Questions and Predictions: Changing an Antibody Fv Against a PIN Domain-Containing Protein

The target is a PIN domain-containing protein from the TACK group of archaea, and the sequence shown may be one domain of it.

Target sequence: MVEVHLDTDVLIDLIERKPLNEIISLMERYDFKISAVVFFEFMVGVYRTGRTYLKPLILNYIEVLPITREIADKSAEIEAELMKRGEPIDARNLMIASTAIVREAMLWTNNLKHFQRLKSYGLKLFNSRV

Starting antibody Fv, heavy and light chains each numbered sequentially from their first residue: VH: DVQLQESGPSLVKPSQTLSLTCSVTGDSIKTHKWSWIRKFPGNRLEYMGFVAPYEENVYNPSLKSRISITRDTSKNQYYLDLNSVTTEDTATYYCANHRLSYWGQGTLVTVSA VL: DIVLTQSPATLSVTPGNSVSLSCRASQSIYFDLHWYQQKSHESPRLLIKYANILQSGIPSRFSGSGSGTDFTLSINSVETEDFGMYFCQQSYEEPRTFGGGTKLEIK

Predicted complex (target, then binder):
């Protein structure tokens, strides 16, 4: 089963725009994971809106991956190179991408302009057409 | 498809440790949570807990410190240890994935002198 | 712990008739309620996820409804293969818990 990491906007779109049965069907076809950064960003919205029932829904179907020393190191290496080119990237997006790079997984994102330039560092982007 | 199979002794003496193995095929256990459930005589089901790859295991408080769930990713197996058993621990034991959509066949463990 | 109370404990039905099985939670679990069937000498079989999502391979005569604290499993035109135990299960809060079960038997 293919490991696919969701960025925050995709996770929100799935939860808010798709019927639950379609989400479950996708989770039976792909091994979905999220970084701890994505979990943080998603849960801020959950707590602000009081929709705490979404926490067990996410945790029942998706593994939350830690930001390890290896992921932090990869992030720092990539950011340093991007800074030399005058093209720094938001740290949260970089850690999300680096989590996928270190795990050799694909990233599903709607924000291609921020992530496309990380392909040269090993990022693979998920084609959501099925 | 994922397949799970329980193995271990069918008879355990009171005060001993009940130890079971779940063998998983069709998927790696390395990156997912995995559960143990038991069914008592009289058809009462009890969720016992899960082993997790990235966070703390969660155990049913009713089992307190008697339960331990561990894993060996090189063998693609995970394990149940239940200490200090009594006749009230007689049950059919199931392993299952975290979503409880794939279950083993179950193994009856009788606790008797 | 969240207690799930299933009623009735036993339900006798003639094949061809329809039945409803009840599960009530001790606190709101929103829609985080799942239904299982277990026949003699078999493992539990997942029928319904999240109150009303019919699982692949489960006959369309099975359906689920409810939210919050009150949930129902419905079987339209019961067939002889449907007799056995039915359990509800919540995954809203750890520890996960099961209902006491409803035995569906031939009248």

No measured affinities support anything below: the structures and the binding outcomes alike are computed predictions.

How would binding to the target shift if the starting design took on F to Q at position 31 of the light chain, in CDR-L1?

Prediction: It would likely weaken, so the starting design remains the working design. Light-chain F31 packs against target residues L20 and Y53. In the mutant, Q31 holds no steady contact with the target, and heavy-chain H32 also loses its hydrogen bond to target D31. A likely reason is that glutamine, being polar and not aromatic, is a poor substitute for phenylalanine against a leucine and a tyrosine.

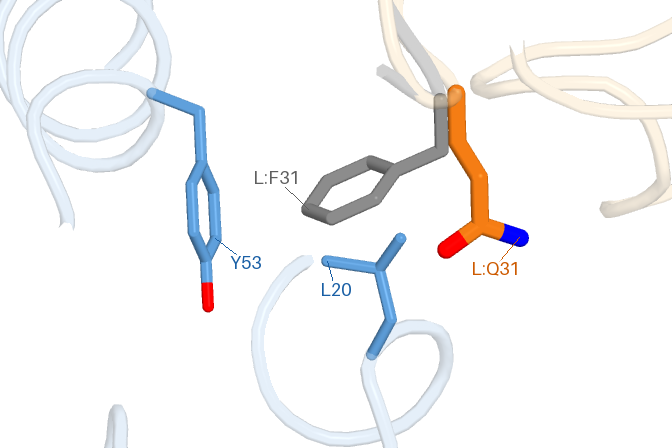
Light-chain F31 to Q, with the old side chain in gray, the new one in orange and target residues L20 and Y53 in blue. Throughout, dashed lines are the polar contacts of just the one model drawn; a bond that most other predictions lack is treated as absent in the text.

What happens to binding in the mutant with Y to S at position 54 of the heavy chain, in CDR-H2?

Prediction: It likely goes down, and by a wide margin. The change is not kept. In the working design, heavy-chain Y54 packs on target E63, L65 and P66 and hydrogen-bonds to target R103. The mutant's placement on the target is too uncertain for its new contacts to be read. Serine is much smaller and has no ring, so it probably cannot replace that broad contact.

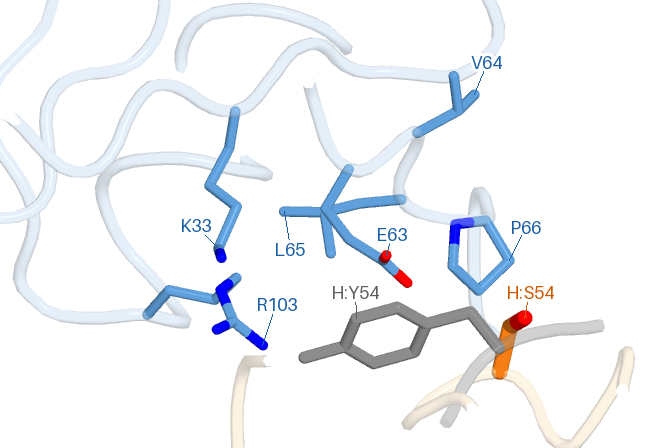
Heavy-chain Y54 to S, shown with target residues K33, E63, V64, L65, P66 and R103.

Where does the mutant with R to Q at position 99 of the heavy chain, in CDR-H3, stand relative to the working design in binding the target?

Prediction: Ahead of it, so Q99 is carried forward. Heavy-chain R99 hydrogen-bonds to the backbone of target M27 and Y61 and packs on both residues. Q99 gives up M27, keeps its packing on Y61, and hydrogen-bonds to the backbone of N60 instead. Nearby, light-chain Y50 gains a hydrogen bond to N60 while light-chain S91 loses its own. One cost appears: heavy-chain E55 now sits close to target E63, which has the same charge. The inference is that this spot needs reach and polarity more than a positive charge.

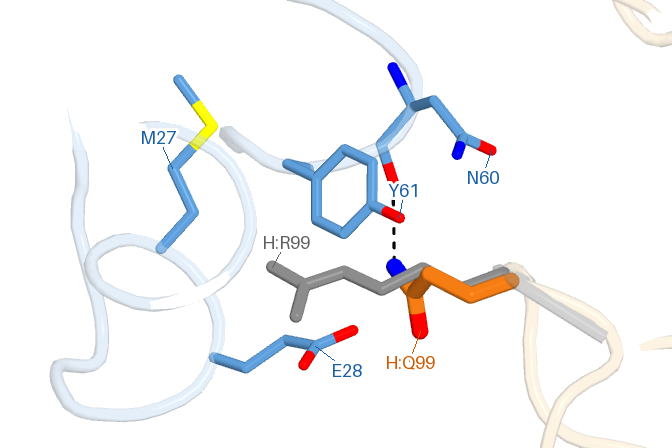
Heavy-chain R99 to Q, shown with target residues M27, E28, N60 and Y61.

How would binding shift if the working design took on H to Y at position 32 of the heavy chain, in CDR-H1?

Prediction: It would likely weaken severely, and the change is dropped. Heavy-chain H32 hydrogen-bonds to target D31. No dependable placement emerges for the mutant, so what Y32 would touch is unknown. Tyrosine can also form hydrogen bonds, so a loss of polarity is not an obvious cause. Its larger size may be the problem, but the contacts cannot confirm that.

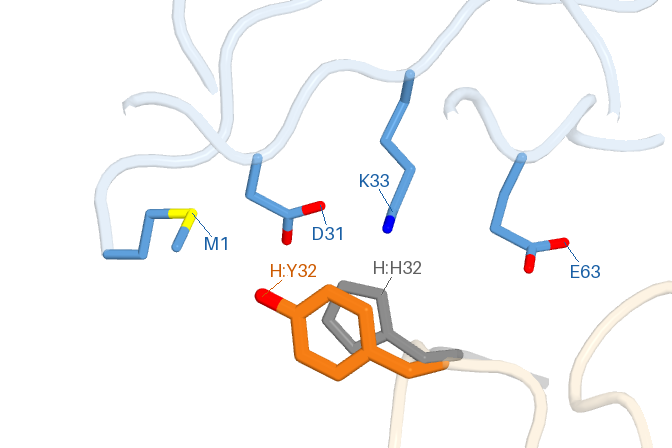
Heavy-chain H32 to Y, with the mutant laid onto the earlier design's pose, near target residues M1, D31, K33 and E63.

What happens to binding in the mutant with D to Y at position 32 of the light chain, in CDR-L1?

Prediction: It likely goes up, and Y32 joins the working design. Light-chain D32 makes only slight contact with target P56. Y32 packs on target Y53, P56 and L57, and its side chain hydrogen-bonds to the backbone of Y53 and L57. Light-chain R96 loses a hydrogen bond to N60, a loss that the new contacts appear to outweigh. A large aromatic side chain probably suits this largely hydrophobic patch better than a small charged one.

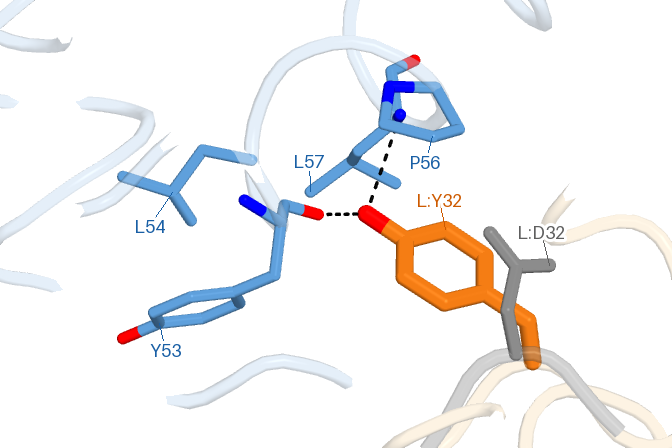
Light-chain D32 to Y, shown with target residues Y53, L54, P56 and L57.

Where does the mutant with Y to V at that same light-chain position 32 stand relative to the working design?

Prediction: Behind it, so Y32 stays. V32 is left with a faint contact to target Y53, losing the packing on P56 and L57 and both hydrogen bonds. Other contacts move too: light-chain Y92 gains a hydrogen bond to target T52 but no longer packs on P56, and light-chain K49 loses its salt bridge with target E28. Valine is hydrophobic, but it is smaller than tyrosine and has neither ring nor hydroxyl, which probably explains much of the loss.

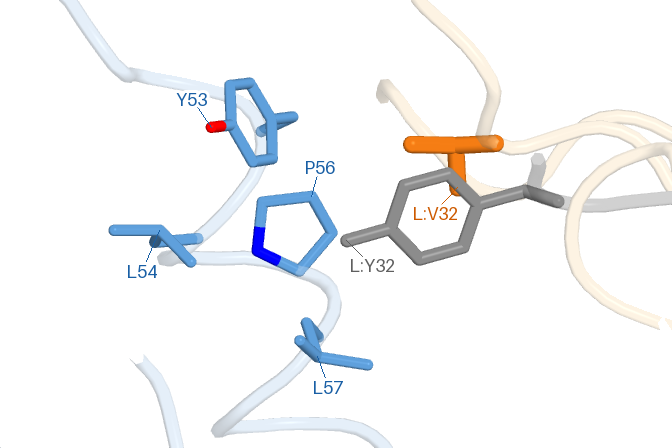
Light-chain Y32 to V, shown with target residues Y53, L54, P56 and L57.

How would binding shift if the working design took on Y to F at position 92 of the light chain, in CDR-L3?

Prediction: It would probably not shift, and the working design keeps Y92. Both side chains pack on target Y53 and P56. The two differ only by a hydroxyl group, so the aromatic ring is probably what matters here.

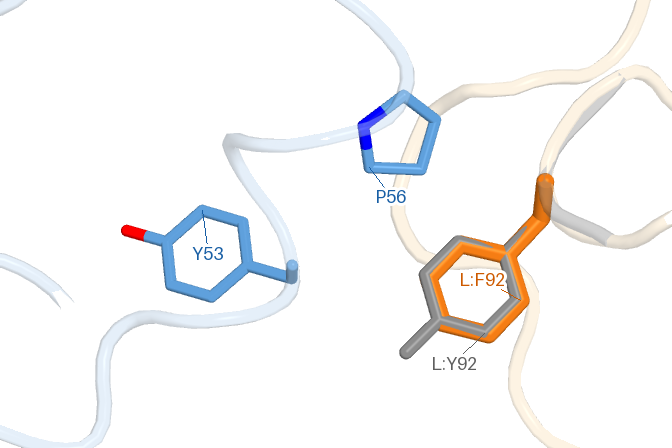
Light-chain Y92 to F, shown with target residues Y53 and P56.

What happens to binding in the mutant with Y to H at position 54 of the heavy chain?

Prediction: It likely goes down, so Y54 stays. H54 keeps a good deal: it packs on target E63 and L65, still hydrogen-bonds to R103, and adds a hydrogen bond from its own backbone to E63. It loses the packing on P66. Heavy-chain K33 also loses its contacts with E63, including a salt bridge, while heavy-chain E55 comes to pack on that like-charged residue. The lost charge pairing is a plausible reason for the drop.

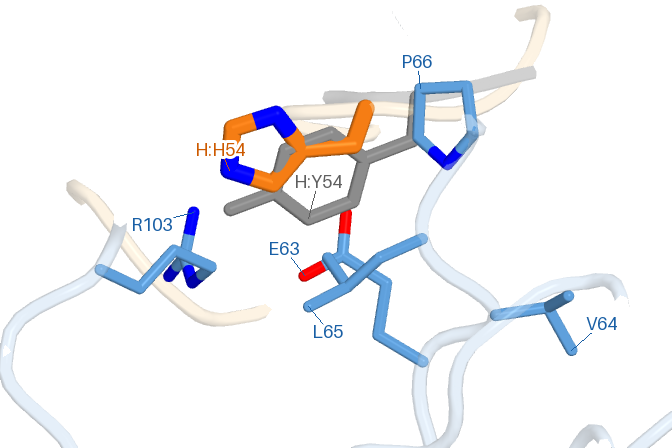
Heavy-chain Y54 to H, shown with target residues E63, V64, L65, P66 and R103.

Where does the mutant with Y to H at position 50 of the light chain, in CDR-L2, stand relative to the working design?

Prediction: Level with it, and Y50 is retained. Light-chain Y50 packs on target L20, I24, L57 and Y61 and hydrogen-bonds to N60. H50 packs only on L20 and Y61, and its hydrogen bond goes to Y61. Light-chain S91 picks up hydrogen bonds to N60, while light-chain K49 loses its salt bridge with E28. The gains and losses may roughly cancel.

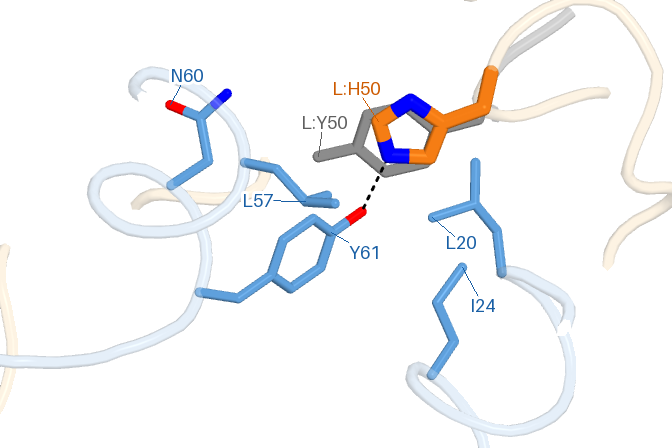
Light-chain Y50 to H, shown with target residues L20, I24, L57, N60 and Y61.

How would binding shift if the working design took on Y to M at position 54 of the heavy chain?

Prediction: It would likely weaken, and the change is set aside. M54 still packs on target E63, L65 and P66, and its backbone gains a hydrogen bond to E63, but the hydrogen bond to R103 is gone. Heavy-chain K33 again loses its salt bridge with E63, and heavy-chain E55 moves into contact with that residue. Hydrophobic packing alone therefore seems insufficient here, though the shifts around it leave the exact cause open.

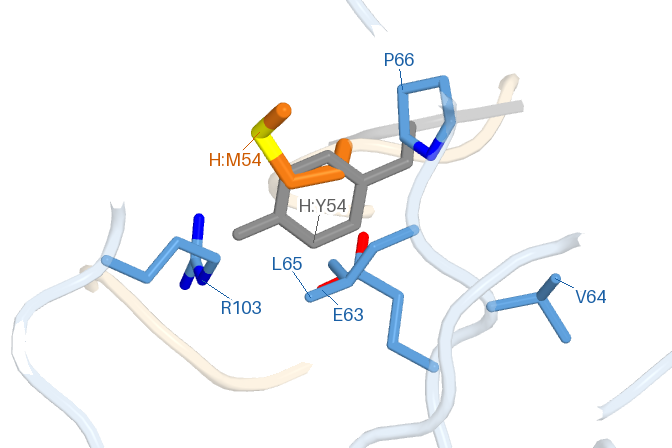
Heavy-chain Y54 to M, shown with target residues E63, V64, L65, P66 and R103.

What happens to binding in the mutant with Q to S at position 99 of the heavy chain?

Prediction: It likely goes down, so Q99 remains. Q99 hydrogen-bonds to the backbone of target N60 and packs on Y61, whereas S99 makes no lasting contact. Light-chain S91 gains hydrogen bonds to N60, but light-chain Y50 loses one. Serine is polar like glutamine but shorter, so lost reach is the likely reason.

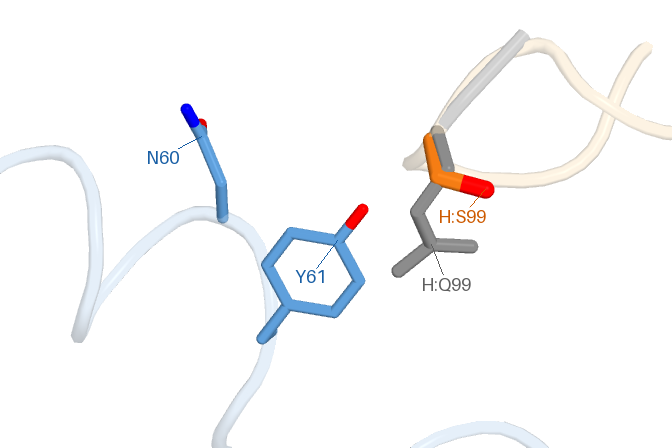
Heavy-chain Q99 to S, shown with target residues N60 and Y61.

Where does the mutant with Q to N at position 55 of the light chain, in CDR-L2, stand relative to the working design?

Prediction: Ahead of it, so N55 is carried forward. The contacts do not explain why. Light-chain Q55 only grazes target E28, and N55 has no steady contact with the target at all. Asparagine is a slightly shorter side chain of the same chemical type, which offers no clear reason for a gain.

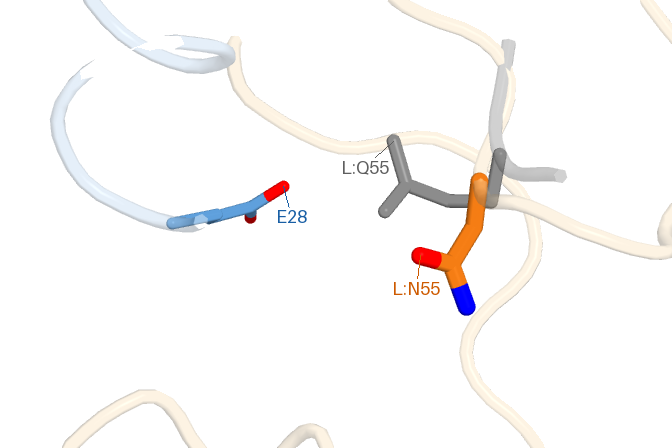
Light-chain Q55 to N, shown with target residue E28.

How would binding shift if the working design took on S to N at position 91 of the light chain, in CDR-L3?

Prediction: It would probably not shift, and S91 stays. Light-chain S91 has a marginal contact with target P56, and N91 adds only a similarly weak one with N60. The larger polar side chain seems to find little new to hold.

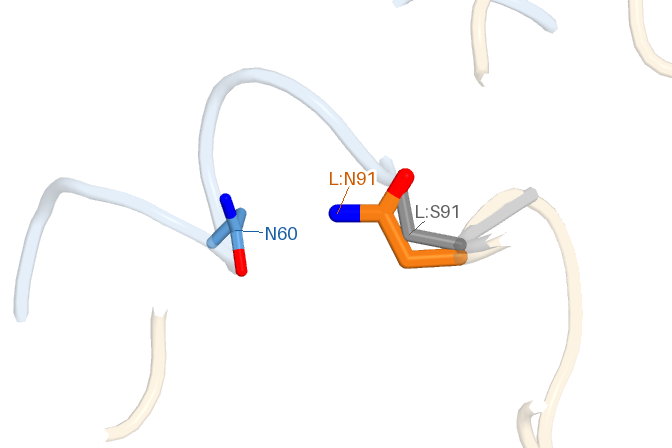
Light-chain S91 to N, shown with target residue N60.

What happens to binding in the mutant with H to L at position 98 of the heavy chain, in CDR-H3?

Prediction: It likely goes down, and H98 is kept. Heavy-chain H98 packs on target N60, a contact that L98 does not maintain. Heavy-chain T31 and K33 also rearrange, gaining some hydrogen bonds, but K33 loses its salt bridge with E63. Leucine is nonpolar and cannot hydrogen-bond through its side chain, which probably makes it a poor partner for an asparagine.

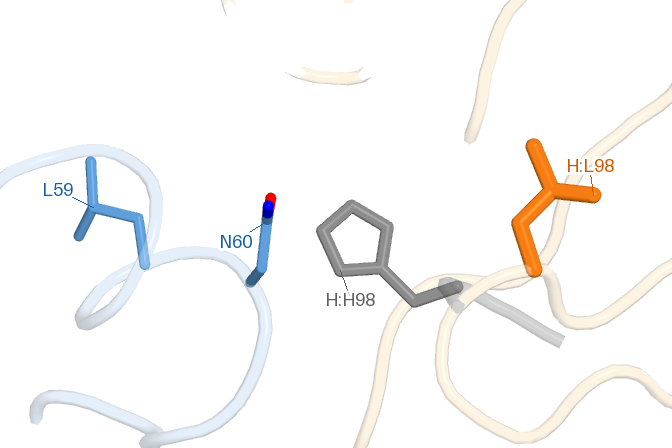
Heavy-chain H98 to L, shown with target residues L59 and N60.

Where does the mutant with H to N at that same heavy-chain position 98 stand relative to the working design?

Prediction: Level with it, so H98 stays in place. N98 replaces the packing on target N60 with a side-chain hydrogen bond to that residue's backbone. The likely reading is that a polar side chain able to engage N60 is enough here.

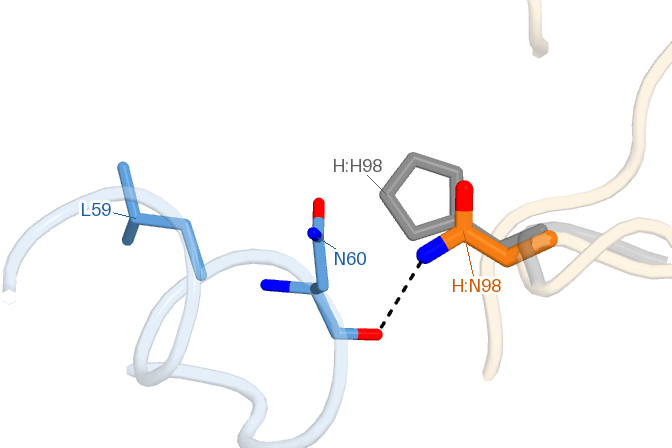
Heavy-chain H98 to N, shown with target residues L59 and N60.

How would binding shift if the working design took on K to F at position 33 of the heavy chain, in CDR-H1?

Prediction: It would likely weaken drastically, and K33 stays. Heavy-chain K33 forms a salt bridge with target E63, packs on it, and adds a hydrogen bond from its own backbone. The mutant has no trustworthy placement, so its contacts cannot be compared. Phenylalanine carries no charge, however, and cannot form a salt bridge with the negative E63.

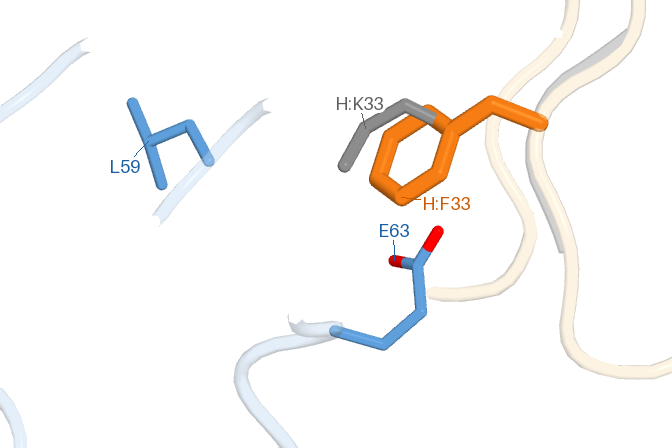
Heavy-chain K33 to F, with the mutant laid onto the earlier design's pose, near target residues L59 and E63.

The best design overall is therefore the starting Fv with three changes: R to Q at heavy-chain position 99, D to Y at light-chain position 32, and Q to N at light-chain position 55. It is predicted to bind far better than the start.

Final design: VH: DVQLQESGPSLVKPSQTLSLTCSVTGDSIKTHKWSWIRKFPGNRLEYMGFVAPYEENVYNPSLKSRISITRDTSKNQYYLDLNSVTTEDTATYYCANHQLSYWGQGTLVTVSA VL: DIVLTQSPATLSVTPGNSVSLSCRASQSIYFYLHWYQQKSHESPRLLIKYANILNSGIPSRFSGSGSGTDFTLSINSVETEDFGMYFCQQSYEEPRTFGGGTKLEIK

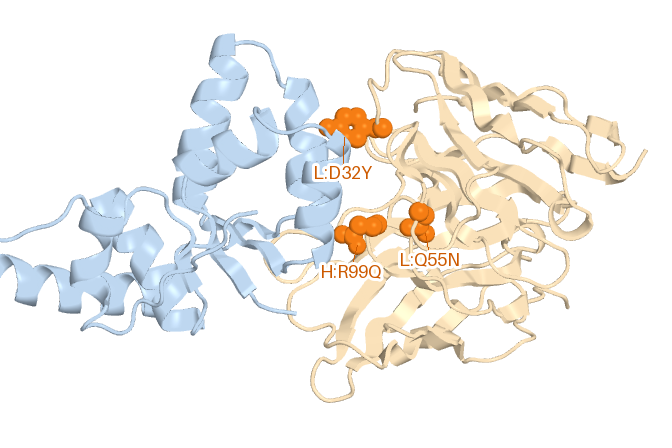
The whole final complex, with the target pale blue, the binder pale orange, and the side chains that differ from the start shown as orange spheres.

What does this target want from a binder? On the heavy chain, the predictions favor a positive charge at position 33 to pair with target E63, and tyrosine at position 54, where serine, histidine and methionine all fall behind. Position 98 favors a polar side chain that can engage N60: histidine and asparagine serve equally, and leucine does not. Position 99 favors a neutral polar side chain with reach, since glutamine is ahead of both arginine and serine. Histidine at position 32 is best left alone, since tyrosine there is predicted to be very costly for reasons that remain unclear.

On the light chain, the predictions favor aromatic side chains facing target Y53 and its neighbors: phenylalanine over glutamine at position 31, tyrosine over aspartate or valine at position 32, and either tyrosine or phenylalanine at position 92. Positions 50 and 91 tolerate the single change tried at each. Asparagine is favored at position 55, but without a visible reason. The things to avoid are losing the charge at heavy-chain 33, shrinking the side chain at heavy-chain 54 or 99, and giving up the aromatic ring at light-chain 31 or 32. Because contacts elsewhere often move with a single change, these reasons remain inferences.